# Editing a nanobody against an anti-sigma factor antagonist

An arginine stands among the largely hydrophobic residues of a helix on this target, an anti-sigma factor antagonist. A nanobody meets that helix, a second helix and the neighboring loops. All structures and outcomes here are computed, so experiments could show something different.

Target sequence: MSQTMSGIDPRSTPHPTEHTVGETTVVELRGEIDIFTAPPLAARLDALTAALHPDLVLDLRSTAFIDCTGLGVLCRARNRTEARYGRLRLVTDSAGFRRILRAVGLAGVFELHSSLNEALAGTPAAVATG

Starting nanobody: QVQLQESGGGLVQAGGSLRLSCAVSGSISIPLGMGWYRQAPGKQREFVASITLAGITEYRDSVKGRFTISRDNAKNTVYLQMNSLKPEDTAVYYCNAEPFGFRLHEPPIRYWGQGTQVTVSS

This is the structural model for those sequences.
């Protein structure tokens, strides 16, 4: 019996890494977003979108694989964010990800940026609100 | 595993119609895209038509206006309605499906059926 907390592989980890830039939470998604990794990711994104005005960046540059379950998690986070008058941005340079979005009718639905700096450039400044 | 099962091929006179069906079975999410290709004797396999989950269609120019692709997402089935058939449409017709989910930095994987013969006689 060697099942341990280290059984979470960083390349397919269900717990993304997070950090804050100003009021924006940046969530770095690594490895695979699928039926095995989606439940803890969804729970975390639900928590991050629970209050009014969620301010999130999901960084997909290290994401290797996504399926319909993974895409559903992203759509849920977007819907929750919009319902709470927030802003959700995705960071990706993947033509494959954009192709999936077009094929499912989600072209133009997500705010996409090719780099983290680009995504954060439009962040509402804490100075602007006080 | 994923299986594609084509049906509806056969022998038909020029000017006639056929409707091909392809059902996707096995443990699979609804396909991101489905399509039809064909291969005549001595020729390379060529694109005929495709349809995405959102219903975006594409057609080979030589079949535009004569063939219509559609899909029934509840049955995981794609159809090809072929009207005004010509002898040059004679080929083995292959269904394909692109699964939902793939490596974001690699080409998509496609599954193929075994093919169904369509023969259009003069």
């Amino acid at each position: 019996m060697s099942q341990t907390m280290s059984g979470i592989d960083p390349r397919s980890t269900p717990h993304p890494t997070e950090h804050t830039v100003g009021e924006t939470t940046v969530v770095e998604l690594r490895g695979e977003i699928d039926i095995f990794t989606a439940p803890p990711l969804a729970a975390r994104l639900d928590a991050l979108t629970a209050a009014l005005h969620p301010d999130l960046v999901l960084d997909l540059r290290s994401t290797a694989f996504i399926d319909c379950t993974g895409l559903g998690v992203l759509c849920r986070a977007r819907n929750r964010t919009e319902a709470r008058y927030g802003r959700l941005r995705l960071v990706t340079d993947s033509a494959g990800f954009r192709r999936i979005l077009r094929a499912v009718g989600l072209a133009g639905v997500f705010e996409l940026h090719s780099s983290l700096n680009e995504a954060l450039a439009g962040t509402p400044a804490a100075v602007a609100t006080g | 595993q994923v299986q594609l099962q084509e049906s509806g091929g056969g022998l038909v006179q020029a000017g006639g119609s056929l409707r091909l069906s392809c059902a996707v079975s096995g443990s699979i999410s609804i396909p991101l895209g489905m399509g039809w290709y064909r291969q005549a004797p001595g020729k390379q396999r060529e694109f005929v038509a495709s349809i995405t989950l959102a219903g975006i269609t594409e057609y080979r120019d030589s079949v535009k206006g004569r063939f219509t692709i559609s899909r029934d997402n509840a049955k995981n089935t794609v159809y090809l309605q072929m009207n005004s058939l010509k002898p040059e449409d004679t080929a083995v017709y292959y269904c394909n499906a692109e699964p939902f989910g793939f490596r974001l930095h690699e080409p998509p994987i496609r599954y193929w059926g075994q093919g169904t013969q369509v023969t259009v006689s003069s």

Numbering runs sequentially along each chain, not by an antibody scheme. Every edit is to the binder, and each candidate is compared with the baseline, the best design so far.

## G101->S

Problem: Binder G101, in CDR3, only grazes target F65, I66 and D67. How does G101->S compare with the baseline?

Solution: It is predicted to bind worse. Serine rests against target F65 and D67, but the loop may need glycine's flexibility more than this contact.

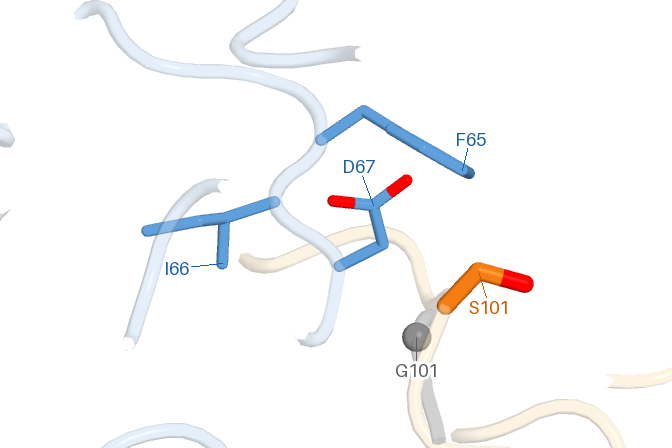
G101->S beside target F65, I66 and D67, with the old side chain gray, the new one orange and target residues blue. The close-ups each come from a single predicted structure, whose polar contacts are dashed; only those that persist from model to model count as bonds in the text.

## T52->D

Problem: Binder T52, in CDR2, lies against target A103. What happens to binding with T52->D?

Solution: Predicted binding falls sharply, and no reliable pose emerges. A charge is probably costly to bury against alanine.

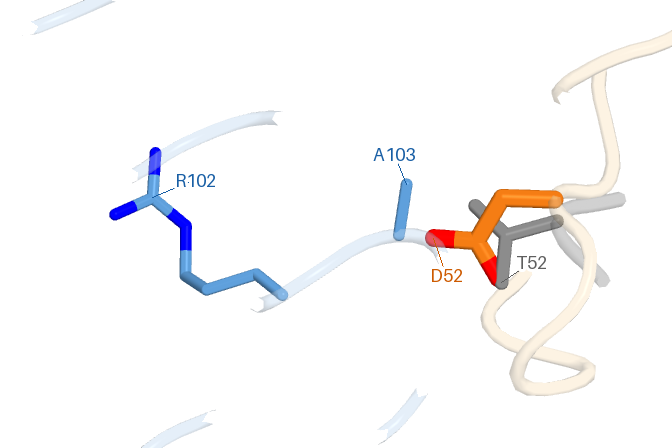
T52->D near target R102 and A103.

## E98->Q

Problem: Binder E98, in CDR3, forms a salt bridge with target R99. Is binding weaker or stronger with E98->Q?

Solution: Weaker, in the prediction. Glutamine makes no lasting contact, and binder P108 also leaves target R99. Since the size is similar, the missing charge is the likely cause.

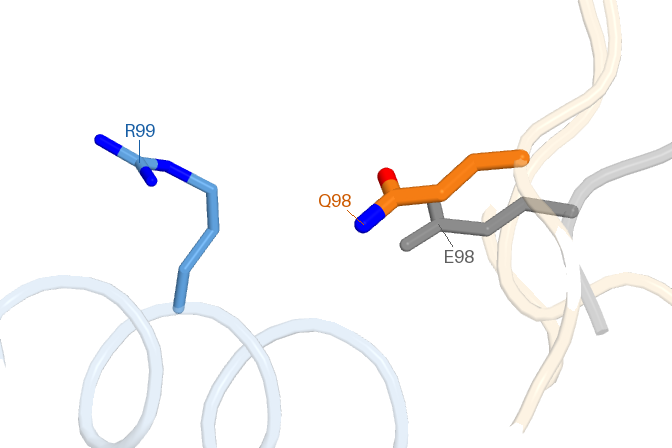
E98->Q near target R99.

## F102->W

Problem: Binder F102, in CDR3, touches target G96, R99 and I100 and shares a backbone hydrogen bond with target I66. Does F102->W weaken binding?

Solution: No, predicted binding looks unaffected, and the baseline stays. Tryptophan keeps the same contacts, suggesting that either ring fits.

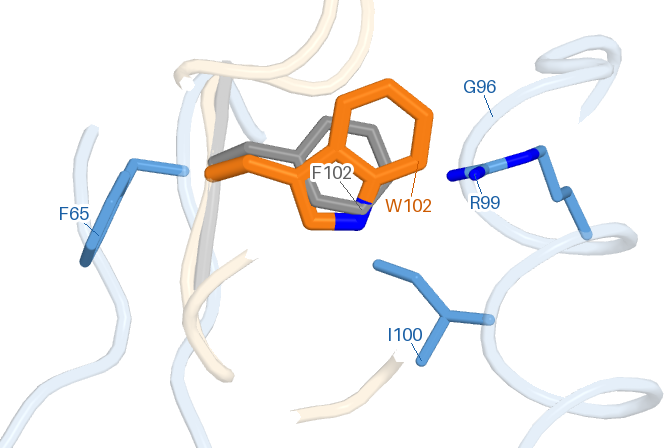
F102->W among target F65, G96, R99 and I100.

## L32->D

Problem: Binder L32, in CDR1, packs against target I100 and A103. How does L32->D compare with the baseline?

Solution: It is predicted to bind far worse. Its placement on the target becomes uncertain, plausibly because this nonpolar patch offers a carboxylate no partner.

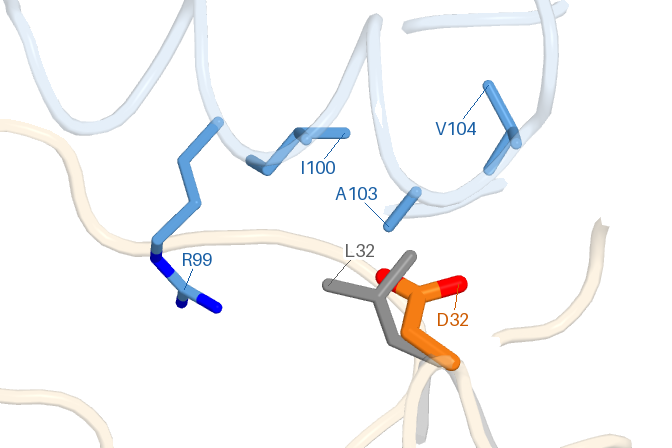
L32->D, laid onto the earlier design's pose, with target R99, I100, A103 and V104.

## L53->W

Problem: Binder L53, in CDR2, brushes target A103 and V104. What does L53->W do to binding?

Solution: Modelled binding stays put, so leucine remains. Tryptophan leans on target V104, perhaps too peripherally to matter.

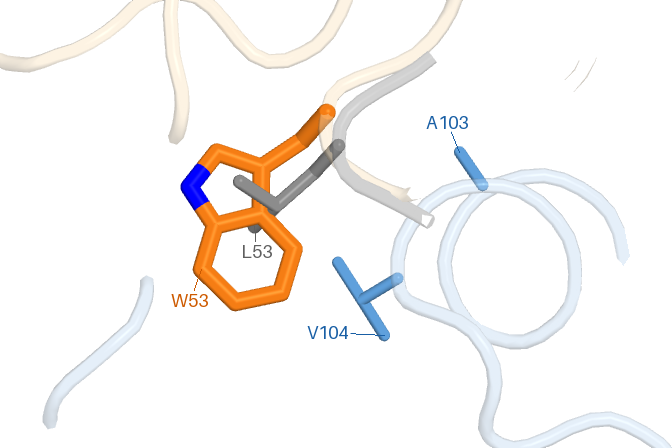
L53->W near target A103 and V104.

## T52->S

Problem: Binder T52 contacts target A103. Does T52->S make binding weaker or stronger?

Solution: Neither, by prediction, and threonine stays. Serine keeps the contact and hydrogen-bonds to the backbone of target A103. A small hydroxyl side chain seems sufficient.

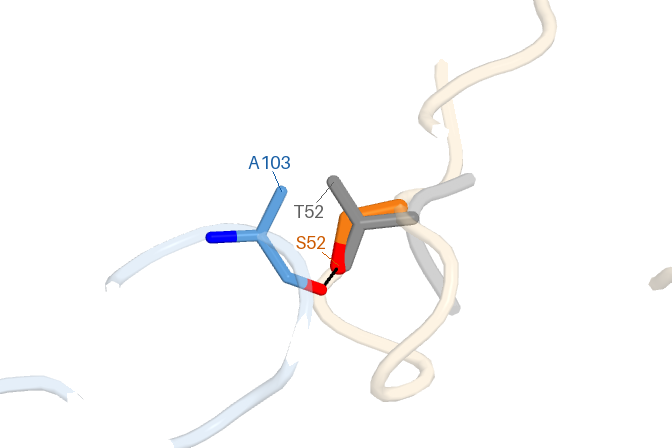
T52->S beside target A103.

## F100->Y

Problem: Binder F100, in CDR3, sits against target D67, C68, L71 and V104. Does F100->Y weaken binding?

Solution: No, computed binding is about the same, and the baseline stands. Tyrosine touches the same residues, so the shared ring probably does the work.

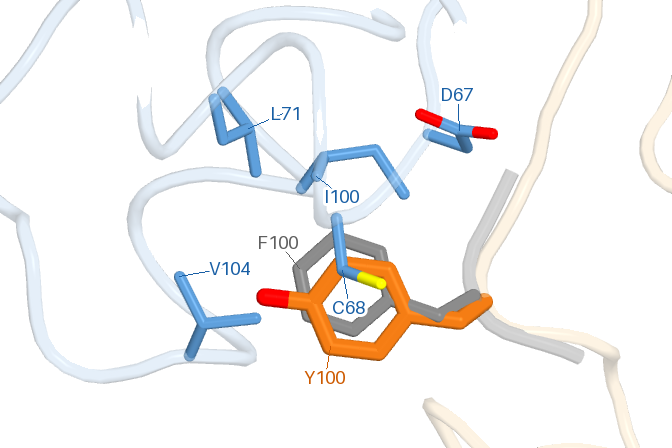
F100->Y among target D67, C68, L71, I100 and V104.

## L104->F

Problem: Binder L104, in CDR3, touches target T63, I66 and F97, and its backbone hydrogen-bonds to target A64 and S94. How does L104->F compare with the baseline?

Solution: It is predicted to bind better and becomes the baseline. Phenylalanine adds packing against target L60, A64 and F65, and binder F102 now packs against target I66 and F97. The bond to target S94 and binder P108's contact with target R99 disappear, but fuller filling of a hydrophobic pocket seems to outweigh them.

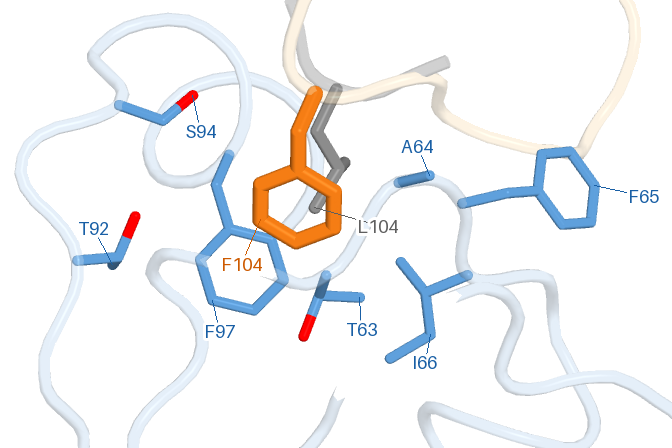
L104->F among target T63, A64, F65, I66, T92, S94 and F97.

## G33->F

Problem: Binder G33, in CDR1, has no consistent contact with the target. What happens to binding with G33->F?

Solution: Predicted binding increases, and this edit joins the baseline. The ring settles against target R99 and A103, probably covering helix surface that glycine leaves bare.

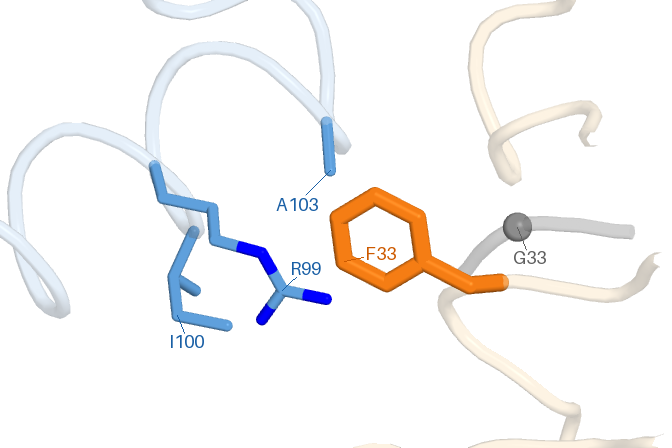
G33->F near target R99, I100 and A103.

## F104->L

Problem: Binder F104 now touches target T63, A64, F65, I66, S94 and F97. Is binding weaker or stronger with F104->L?

Solution: Much weaker, as modelled. Leucine covers less of the pocket, and binder F102 loses its packing on target I66, G96 and F97. Hydrogen bonding to target S94 returns, as does a salt bridge from binder R103 to target E32, but neither compensates. The ring at binder position 104 appears to help seat binder F102.

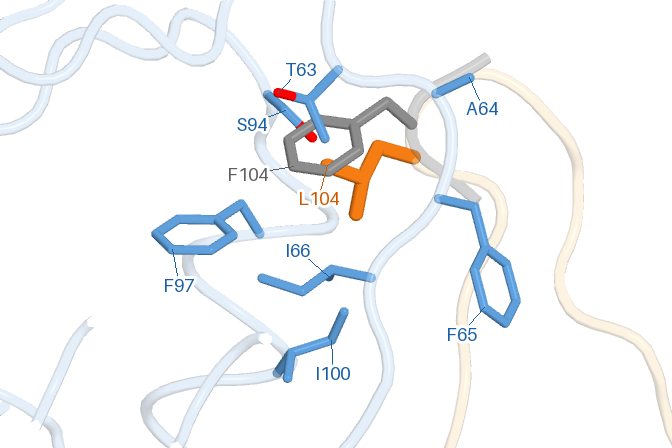
F104->L among target T63, A64, F65, I66, S94, F97 and I100.

## F102->V

Problem: Binder F102 now nestles against target I66, G96, F97 and I100. Does F102->V weaken binding?

Solution: Yes, it is predicted to. Valine keeps the backbone bond to target I66 but stops packing against it and target G96, while binder I56 leaves target R102. Valine is probably too small for the space.

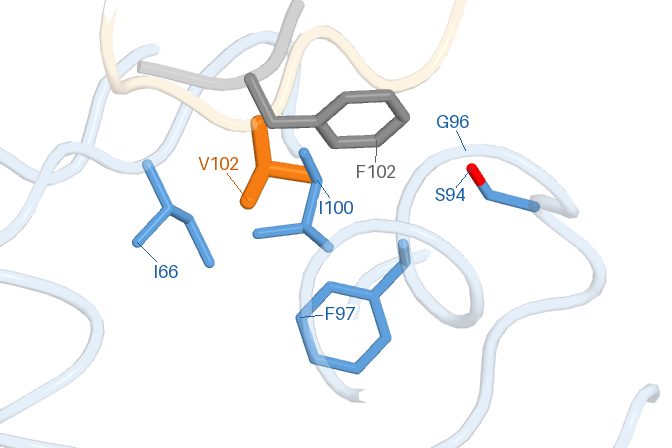
F102->V among target I66, S94, G96, F97 and I100.

## T52->F

Problem: In this baseline, binder T52 touches target A103 and hydrogen-bonds to its backbone. How does T52->F compare?

Solution: It is predicted to bind far worse. The ring reaches target R102 and A103, but the hydrogen bond goes. Binder F33 loses target R99 and A103, and binder F100 loses target L71, suggesting that bulk here displaces other contacts.

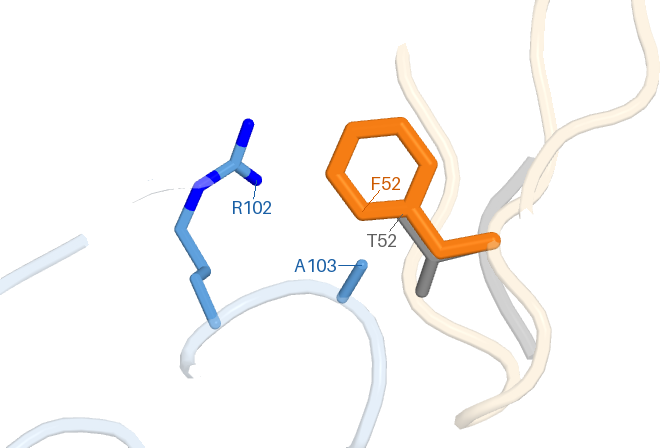
T52->F near target R102 and A103.

## F102->I

Problem: Binder F102 contacts target I66, G96, F97 and I100. What does F102->I do to binding?

Solution: Computed binding decreases. Isoleucine keeps the backbone bond and most packing but, like valine, misses target G96. With tryptophan tolerated earlier, a broad, flat ring seems to suit this spot better than a branched chain.

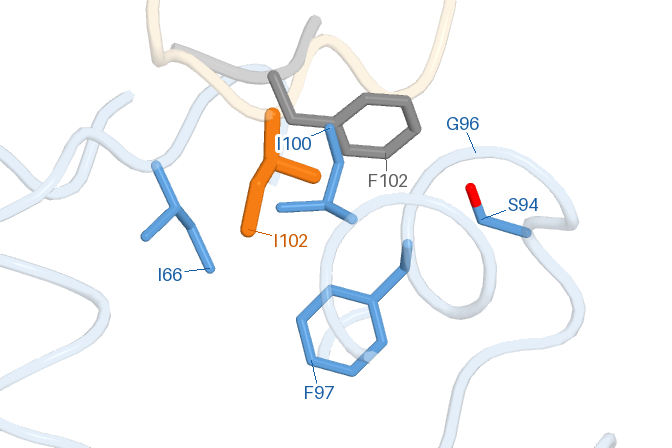
F102->I among target I66, S94, G96, F97 and I100.

## F33->D

Problem: Binder F33 rests on target R99 and A103. Does F33->D make binding weaker or stronger?

Solution: Far weaker, the prediction says. Aspartate holds no steady contact, even with the arginine. It likely lacks the ring's reach and nonpolar surface.

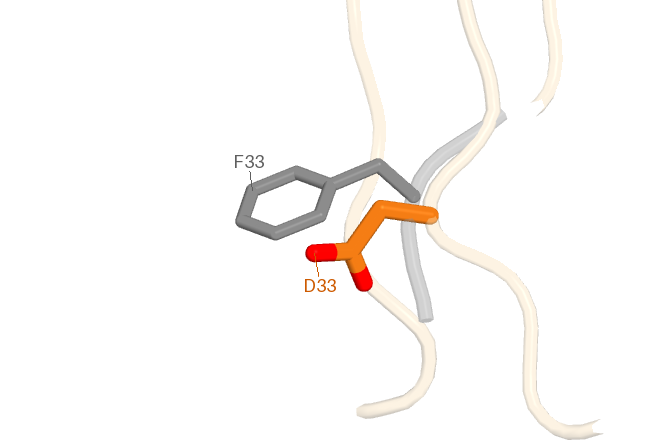
F33->D, with the old binder laid onto the new pose and no target residue near enough to draw.

## R103->V

Problem: Binder R103, in CDR3, lies along target F65. Does R103->V weaken binding?

Solution: Yes, modelled binding drops. Valine still touches target F65, but binder H105 loses its hydrogen bond to the backbone of target T63. The edit may shift the loop, though the contacts leave the cause uncertain.

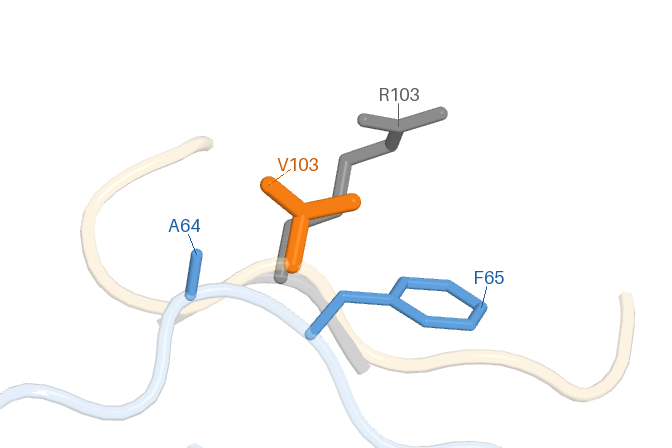
R103->V beside target A64 and F65.

## L32->N

Problem: Binder L32 now packs against target I100. How does L32->N compare with the baseline?

Solution: It is predicted to bind far worse. Asparagine only skims target I100, A103 and V104. Binder H105 gains a hydrogen bond to the backbone of target R61, but binder F100, F102 and F104 lose packing on target L71, I66 and S94, respectively. Since neutral asparagine fares as poorly as aspartate, lost hydrophobic contact is the likely common cause.

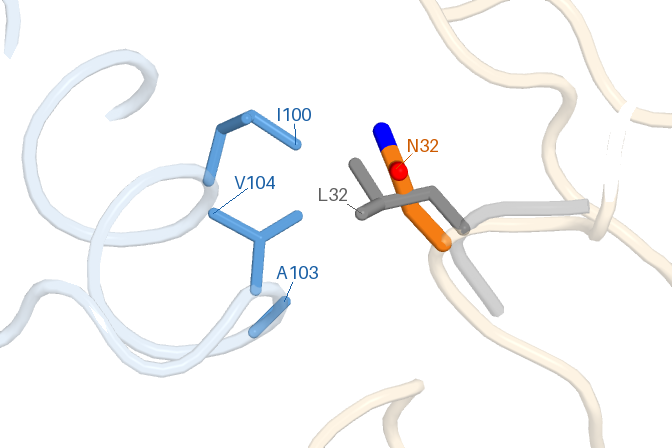
L32->N near target I100, A103 and V104.

## The design with G33->F/L104->F

The best design overall carries G33->F/L104->F. It is predicted to bind far better than the starting nanobody, with moderate confidence in the modelled interface.

Final sequence: QVQLQESGGGLVQAGGSLRLSCAVSGSISIPLFMGWYRQAPGKQREFVASITLAGITEYRDSVKGRFTISRDNAKNTVYLQMNSLKPEDTAVYYCNAEPFGFRFHEPPIRYWGQGTQVTVSS

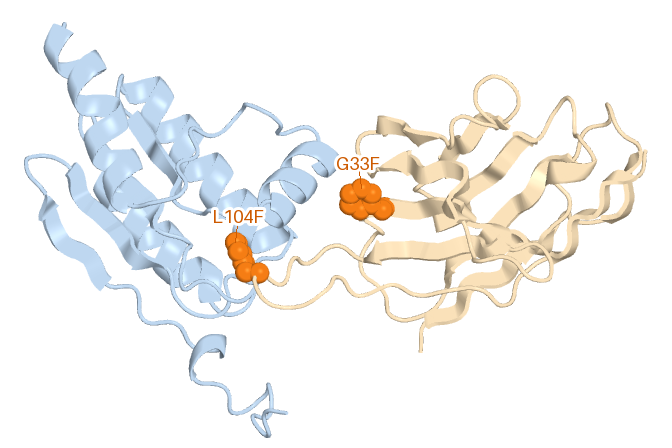
The final complex, with the target pale blue, the binder pale orange and the side chains that differ from the start as orange spheres.

## What this target wants from a binder

The predictions favor aromatic rings in CDR3: phenylalanine at binder position 104, in the pocket by target I66 and F97, and another ring at 102, reaching target G96 and I100. At binder position 100, phenylalanine and tyrosine serve about equally against target C68, L71 and V104. Within the same loop, glycine is favored at 101, arginine at 103, and glutamate at 98 to pair with target R99.

Along the helix bearing target R99, I100 and A103, the predictions favor leucine at binder position 32, phenylalanine at 33, and threonine or serine at 52. Binder A54 adds a backbone hydrogen bond to target A103, though no candidate tests it.

They disfavor aspartate at binder positions 32, 33 and 52, asparagine at 32, a bulky ring at 52, loss of the charge at 98, and smaller aliphatic side chains at 102 and 104.